The binder covers a patch of β-strands and an adjoining N-terminal helix on ribonuclease P protein component 1, from an unclassified Candidatus Bathyarchaeota archaeon. This surface mixes charged side chains with nonpolar ones.

Target sequence: MAVPQAHEILHHELIGLEVEVLEDSNPRNIGIKGTVIDESLNMLVIGQGKPRRVAKKDAVFKFALNGEVVKVEGQALQSRPEDRVKKTIKRRW

Starting binder, a nanobody (VHH): QVQLQESGGGLVQAGDSLRLSCAASGRTSSYLAMGWFRQAPGKEREFVAASGGGNDYADSVKGRFTISRNNAKNTVYLQMNSLKPEDTAVYYCVAYETLGGVLLVNLNNPAYWGQGTQVTVSS

Predicted complex (target, then binder):
């Protein structure tokens, strides 16, 4: 499974990627770091021992992608994983 | 078109503190992510810190450097404490482009670079 390039992350499967939570409305979630082990429409599950569930809506995530580091607001990653991967972006406004 | 102007560099002794400033002009916004890179003699430019959607730091500077921002002045700051000779470098202010109003930035690939300000730390 190929690691996505930085611009591809919005339409790429997130499971298996290394992630850190940089911001969140729940301050207990800030600093959670590990591998994405599961994903739903509204949540990431991040494993670093005990799984941690982090809502996408209010978070900012940092992903490590093949030597590059990508910071993305979690609102941009909302959708079911199967729907987000299938979507084609035809224009950005 | 974003223009970046650094200031605050200089010669200090090991253990001293120094604060860098960078003013952004042109097409700026509070959504513009900004940060700092540095380049030591004979080395490649390396990421130091970024602000915007939270703060992020290179491991080598965590706990010693602090990035902050004054949105009213479109200015970011790098407070550098406990300086070491290894921190000697040209420090570049950088800014990132965002994708369509969404915070999506590659921290390793800034869109805009300042001219740099020299920081020299003597032992």
């Amino acid at each position: 499974m190929a690691v996505p390039q930085a611009h591809e992350i919005l339409h790429h499967e997130l499971i298996g990627l290394e992630v850190e939570v940089l911001e969140d409305s729940n301050p207990r979630n800030i600093g959670i770091k590990g591998t994405v082990i599961d994903e739903s429409l509204n949540m990431l599950v991040i494993g670093q021992g005990k799984p941690r569930r982090v809502a996408k809506k209010d978070a900012v995530f940092k992903f490590a992608l093949n030597g590059e580091v990508v910071k993305v607001e979690g609102q941009a990653l909302q959708s079911r994983p199967e729907d987000r991967v299938k979507k084609t972006i035809k224009r950005r406004w | 078109q974003v223009q970046l102007q650094e200031s605050g560099g200089g010669l200090v002794q090991a253990g001293d503190s120094l604060r860098l400033s960078c003013a952004a002009s042109g097409r700026t916004s509070s959504y513009l992510a900004m940060g700092w890179f540095r380049q030591a003699p004979g080395k490649e430019r390396e990421f130091v810190a970024a602000s915007g959607g939270g703060n992020d730091y290179a491991d080598s500077v965590k706990g010693r450097f602090t990035i902050s921002r004054n949105n009213a002045k479109n200015t970011v700051y790098l407070q550098m404490n406990s300086l070491k000779p290894e921190d000697t470098a040209v420090y570049y202010c950088v800014a990132y482009e965002t994708l369509g109003g969404v915070l999506l930035v590659n921290l390793n690939n800034p869109a805009y670079w300042g001219q740099g300000t020299q920081v020299t730390v003597s032992s």

Residues are numbered sequentially along each chain, not by an antibody scheme. All structures and changes in binding here come from computation, not experiment. Each mutant is compared with the parent, the best design so far, and its edit is carried forward only if it improves on that parent. The first parent is the starting binder, which cannot be placed reliably on the target.

## Mutant 1: L107D

L107D swaps a leucine in the binder's CDR3 for a negatively charged aspartate; the leucine's contacts are unknown. The edit is predicted to leave the binder's hold on the target looser than the parent's. The mutant has no reliable placement either, so contacts cannot explain the loss.

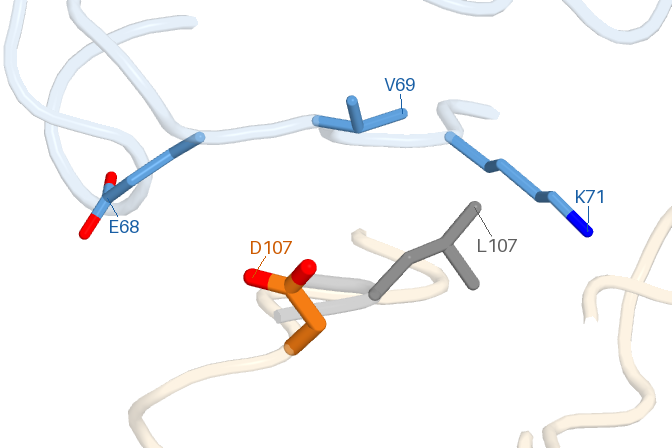
L107D near target E68, V69 and K71, with the old side chain gray, the new one orange and target residues blue. Only one of the repeated predictions is pictured each time, with dashes for its possible hydrogen bonds; some don't hold up in repeat predictions, and the text doesn't count them.

## Mutant 2: G52D

G52D adds an acidic side chain to a CDR2 glycine with no established partners. For this variant, the modelled interface binds worse. Its position on the target remains uncertain. Glycine allows backbone angles that other residues find costly, and the loop may depend on that freedom.

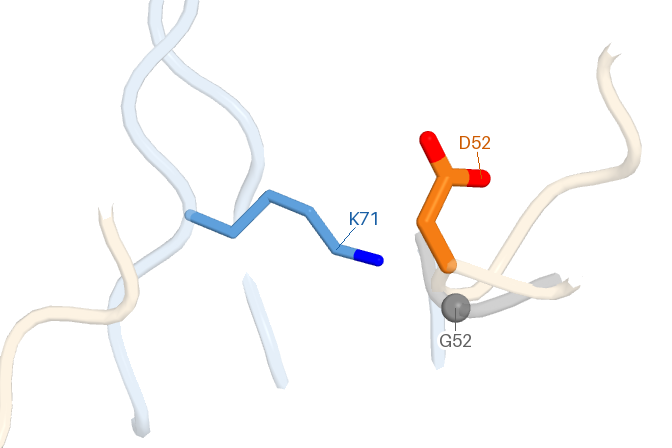
G52D near target K71, with the old binder overlaid on the new pose.

## Mutant 3: V105N

V105N replaces a CDR3 valine, whose contacts are unresolved, with polar asparagine. Under this edit, the interface is expected to weaken. No dependable pose emerges. Valine favors an extended backbone more than asparagine does, so the loop may need valine's particular shape.

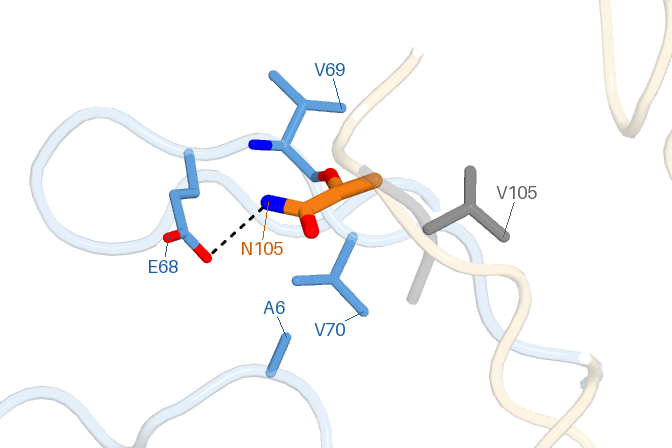
V105N near target A6, E68, V69 and V70, with the old binder overlaid on the new pose.

## Mutant 4: D56Q

D56Q trades a CDR2 aspartate, with no known partner in the parent, for the longer, neutral glutamine. The computed hold on the target is looser. The negative charge may be useful here, though the mutant's placement is too uncertain to show why.

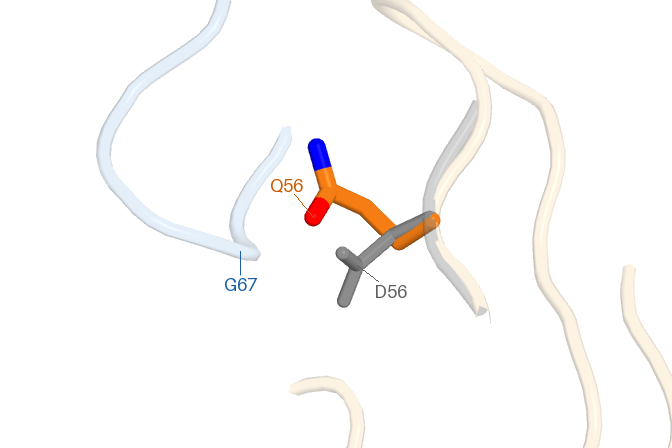
D56Q near target G67, with the old binder overlaid on the new pose.

## Mutant 5: G53Q

G53Q puts a long polar side chain on another CDR2 glycine whose surroundings are undetermined. This variant is predicted to bind worse than the parent. Glutamine can donate and accept hydrogen bonds, but no trustworthy contacts appear, and it may simply take up too much room.

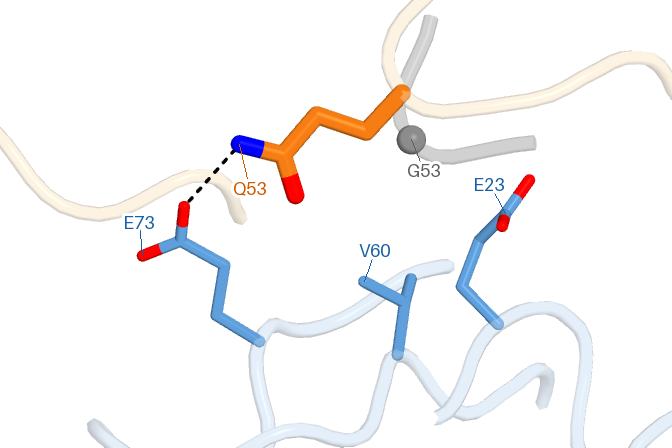
G53Q near target E23, V60 and E73.

## Mutant 6: G53A

G53A adds just a methyl group to the same glycine, which has no assigned contacts. The modelled interface becomes weaker, and the pose stays unsettled. Since a small nonpolar group and a long polar one both lose ground, the position may need glycine's compactness or flexibility.

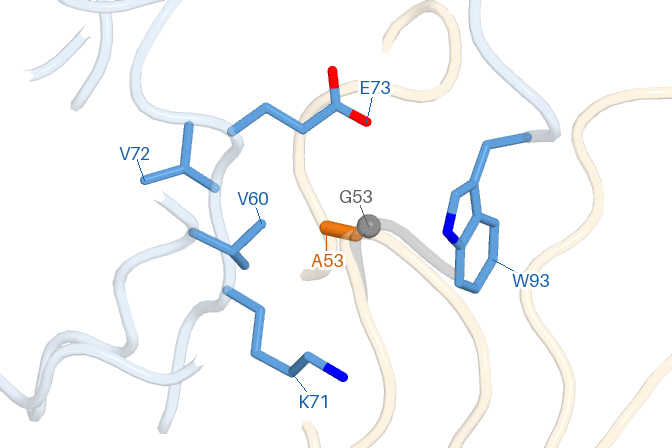
G53A near target V60, K71, V72, E73 and W93, with the old binder overlaid on the new pose.

## Mutant 7: L107F

L107F exchanges the CDR3 leucine, still without defined neighbors, for an aromatic ring. The edit loosens the predicted hold, and the mutant offers no reliable contacts. With both aspartate and phenylalanine behind leucine, size and shape probably matter alongside hydrophobicity.

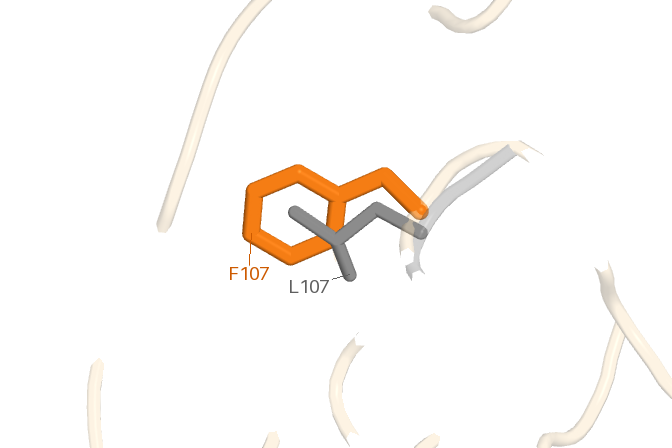
L107F with the old binder overlaid on the new pose; no target residue is close enough to be drawn.

## Mutant 8: L104I

L104I moves the side-chain branch closer to the backbone in a CDR3 leucine whose partners are unknown. For this variant, computed binding is worse. The two residues are isomers, which suggests a sensitivity to shape, but there is no credible pose to confirm it.

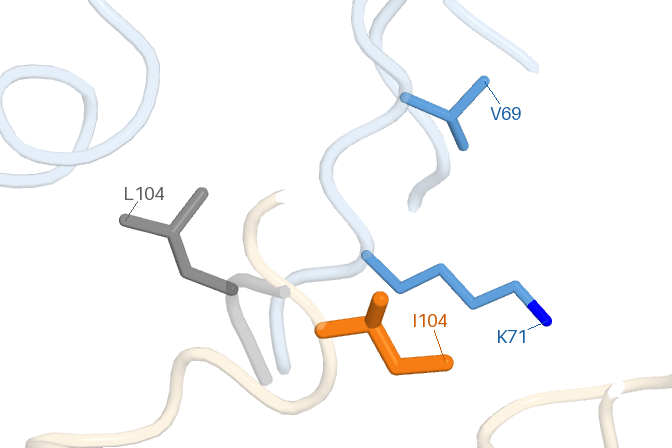
L104I near target V69 and K71, with the old binder overlaid on the new pose.

## Mutant 9: V105T

V105T replaces a methyl group with a hydroxyl on the CDR3 valine, whose contacts remain unresolved. The interface is predicted to become weaker, again with an uncertain placement. Threonine keeps valine's branching, so shape alone seems insufficient and nonpolar character may count too.

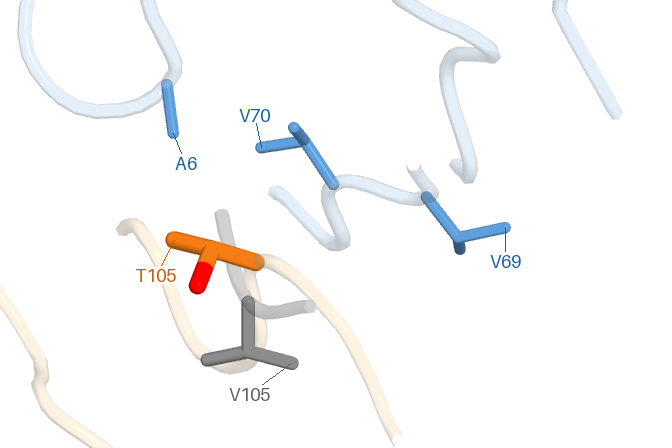
V105T near target A6, V69 and V70, with the old binder overlaid on the new pose.

## Mutant 10: G53V

G53V gives the CDR2 glycine, not yet located against the target, a branched nonpolar side chain. The expected hold is looser than the parent's. No firm contacts explain this, although valine would both add bulk and restrict the loop's backbone.

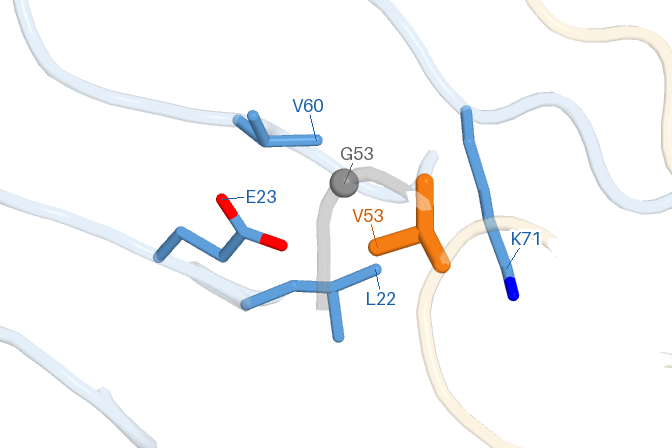
G53V near target L22, E23, V60 and K71.

## Mutant 11: A50S

A50S adds a hydroxyl to an alanine at the start of CDR2 that has no established contacts. This variant is predicted to bind far better, and it becomes the parent.

The binder now takes a defined pose, in which S50 forms a hydrogen bond to target K71. Serine is scarcely larger than alanine but can accept a hydrogen bond from a lysine's amino group. That bond plausibly helps anchor CDR2, though the large gain may reflect the whole interface settling into place.

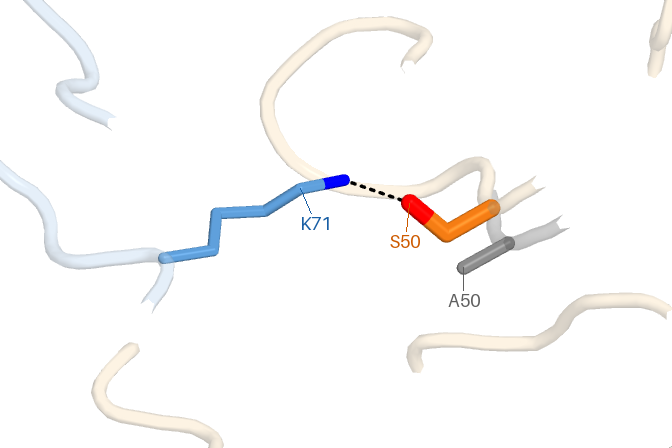
A50S near target K71.

## Mutant 12: L99Y

L99Y places a tyrosine in CDR3, where the parent's leucine rests against H7 of the target's N-terminal helix. Under this edit, the modelled interface becomes stronger, and the A50S/L99Y design takes over as parent.

Y99 keeps the contact with H7 and also reaches target L10. Nearby, binder L104 comes to lie against target A6 and H7. In exchange, binder N106 loses its contact with A6, and binder N108 its hydrogen bond to the backbone of target V69. The gain probably comes from fuller coverage of the helix, by both the broad ring and L104.

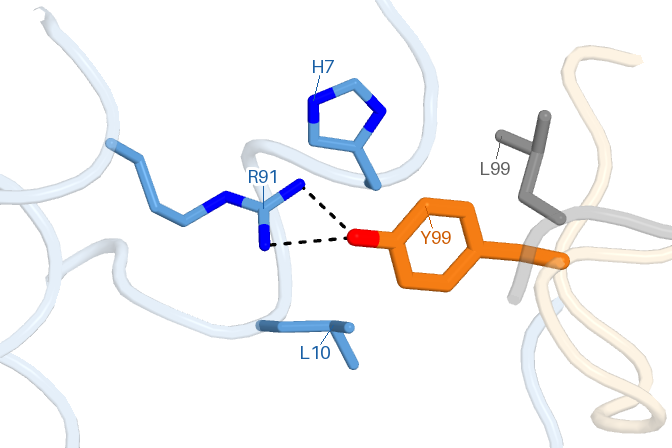
L99Y near target H7, L10 and R91.

## Mutant 13: G53L

G53L introduces leucine where the parent's CDR2 glycine just grazes target L22, E23, V60 and K71. The predicted hold becomes far looser, and the defined pose is lost. Although L22 and V60 are nonpolar, the loop probably lies too close to them, or bends too tightly, to accept a side chain.

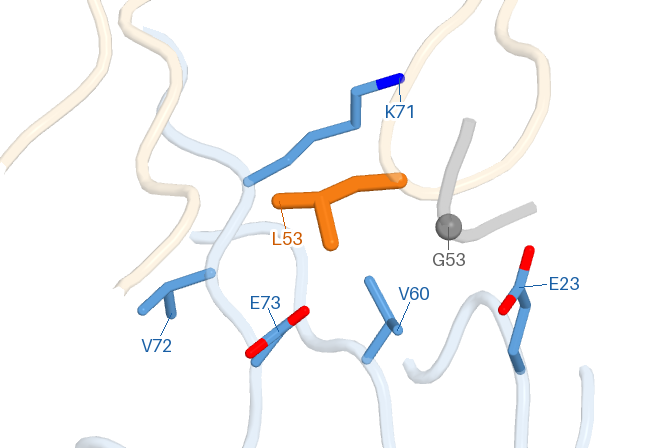
G53L near target E23, V60, K71, V72 and E73.

## Mutant 14: L103K

L103K puts a positive charge in CDR3. The parent's leucine sits against target V60 and E73, and its backbone hydrogen-bonds to E73, including to that residue's backbone. For this variant, computed binding is far worse, and the binder can no longer be placed reliably. Lysine could in principle pair with E73, but it likely covers V60 less well and brings like charge toward target K71.

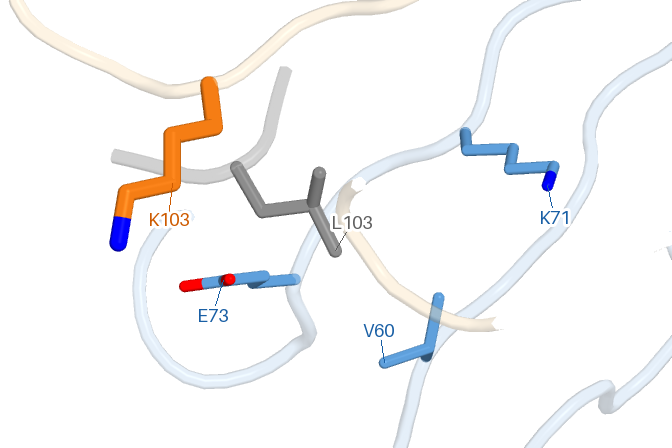
L103K near target V60, K71 and E73.

## Mutant 15: V105W

V105W installs the largest aromatic side chain where the parent's valine pairs with target K71 through backbone hydrogen bonding. The interface is expected to become far weaker. No convincing pose survives. Backbone pairing holds the chains close together, and the bulky ring probably cannot fit without disturbing it.

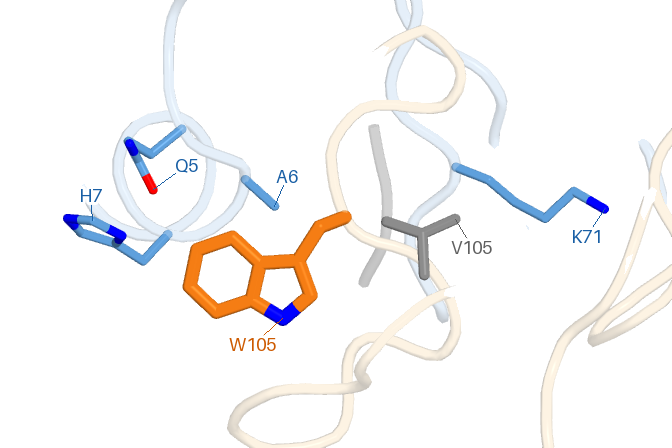
V105W near target Q5, A6, H7 and K71.

## Mutant 16: V105L

V105L lengthens the same valine, whose backbone bonds to that of target K71, by one carbon. The edit leaves the modelled hold looser.

L105 preserves the backbone bond and adds packing against K71, so the contacts do not explain the decline. Taken with asparagine, threonine and tryptophan, the result suggests that this position wants a side chain that is at once small, nonpolar and β-branched, suiting an extended strand.

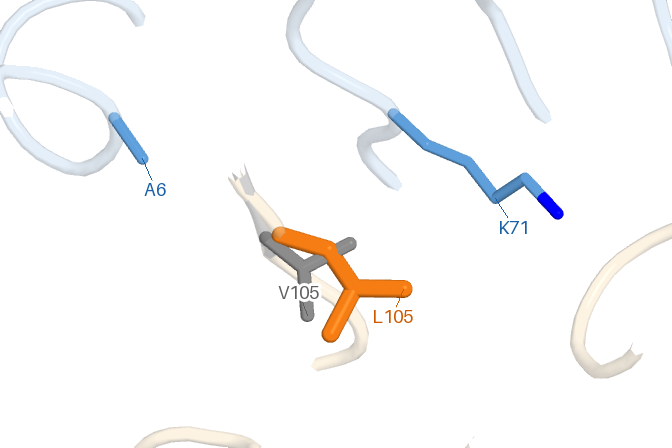
V105L near target A6 and K71.

## Mutant 17: G53F

G53F sets a phenyl ring on the CDR2 glycine that lightly brushes target L22, E23, V60 and K71. This variant is predicted to bind far worse, and its placement becomes unreliable. Every side chain tried here loses to glycine, consistent with a lack of room or a backbone shape that only glycine adopts easily.

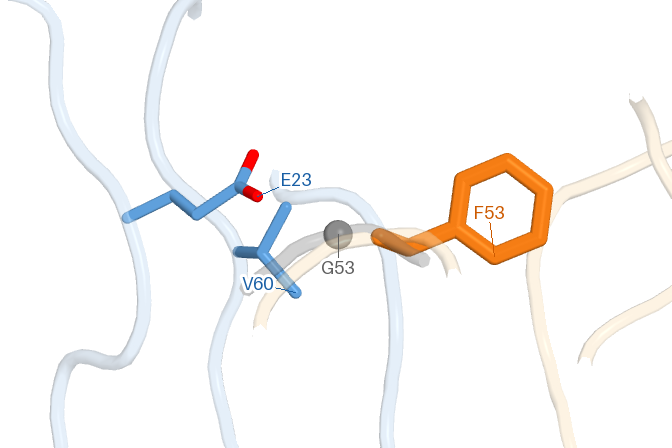
G53F near target E23 and V60.

## The best design

The best design carries A50S/L99Y. It is predicted to bind far better than the starting nanobody, although its modelled interface is only moderately certain.

Its sequence: QVQLQESGGGLVQAGDSLRLSCAASGRTSSYLAMGWFRQAPGKEREFVASSGGGNDYADSVKGRFTISRNNAKNTVYLQMNSLKPEDTAVYYCVAYETYGGVLLVNLNNPAYWGQGTQVTVSS

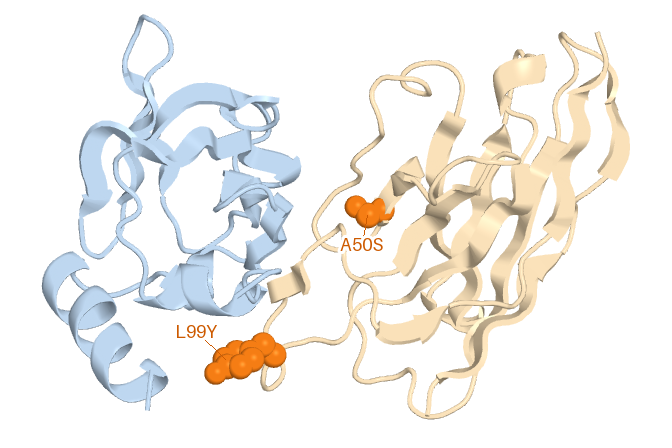
The whole final complex, with the target pale blue, the binder pale orange and the side chains changed by A50S/L99Y as orange spheres.

## What this target wants

The predictions favor a binder whose CDR3 runs alongside the target strand from V69 to E73. Binder L103, V105 and L107 pair through their backbones with target E73, K71 and V69, respectively. Aliphatic side chains suit this stretch: L103 lies against target V60 and E73, L107 against V69 and K71, and V102 against E73, while valine beats every alternative tried at 105. At one end, binder N106 and N108 hydrogen-bond to target E68, though neither has been varied.

Target K71 is central to the modelled interface. CDR2 meets it with a small hydroxyl at S50 and the backbones of G52 and G54, and glycine is preferred at 52 and 53. Binder D56 forms a salt bridge with target K62, which may explain why aspartate outperforms glutamine despite the like charge of target E20 nearby.

On the target's helix, the predictions favor broad nonpolar contact: an aromatic Y99 over H7 and L10, and L104 against A6, H7 and L10 as well as V72 on the strand.

They argue against side chains at binder position 53, aspartate at 52, charge at 103 or 107, and polarity or extra bulk at 105. Even swaps that stay hydrophobic, such as L104I and L107F, are computed to weaken binding in the starting design, so this surface appears to ask for the matching shape as well as the matching chemistry.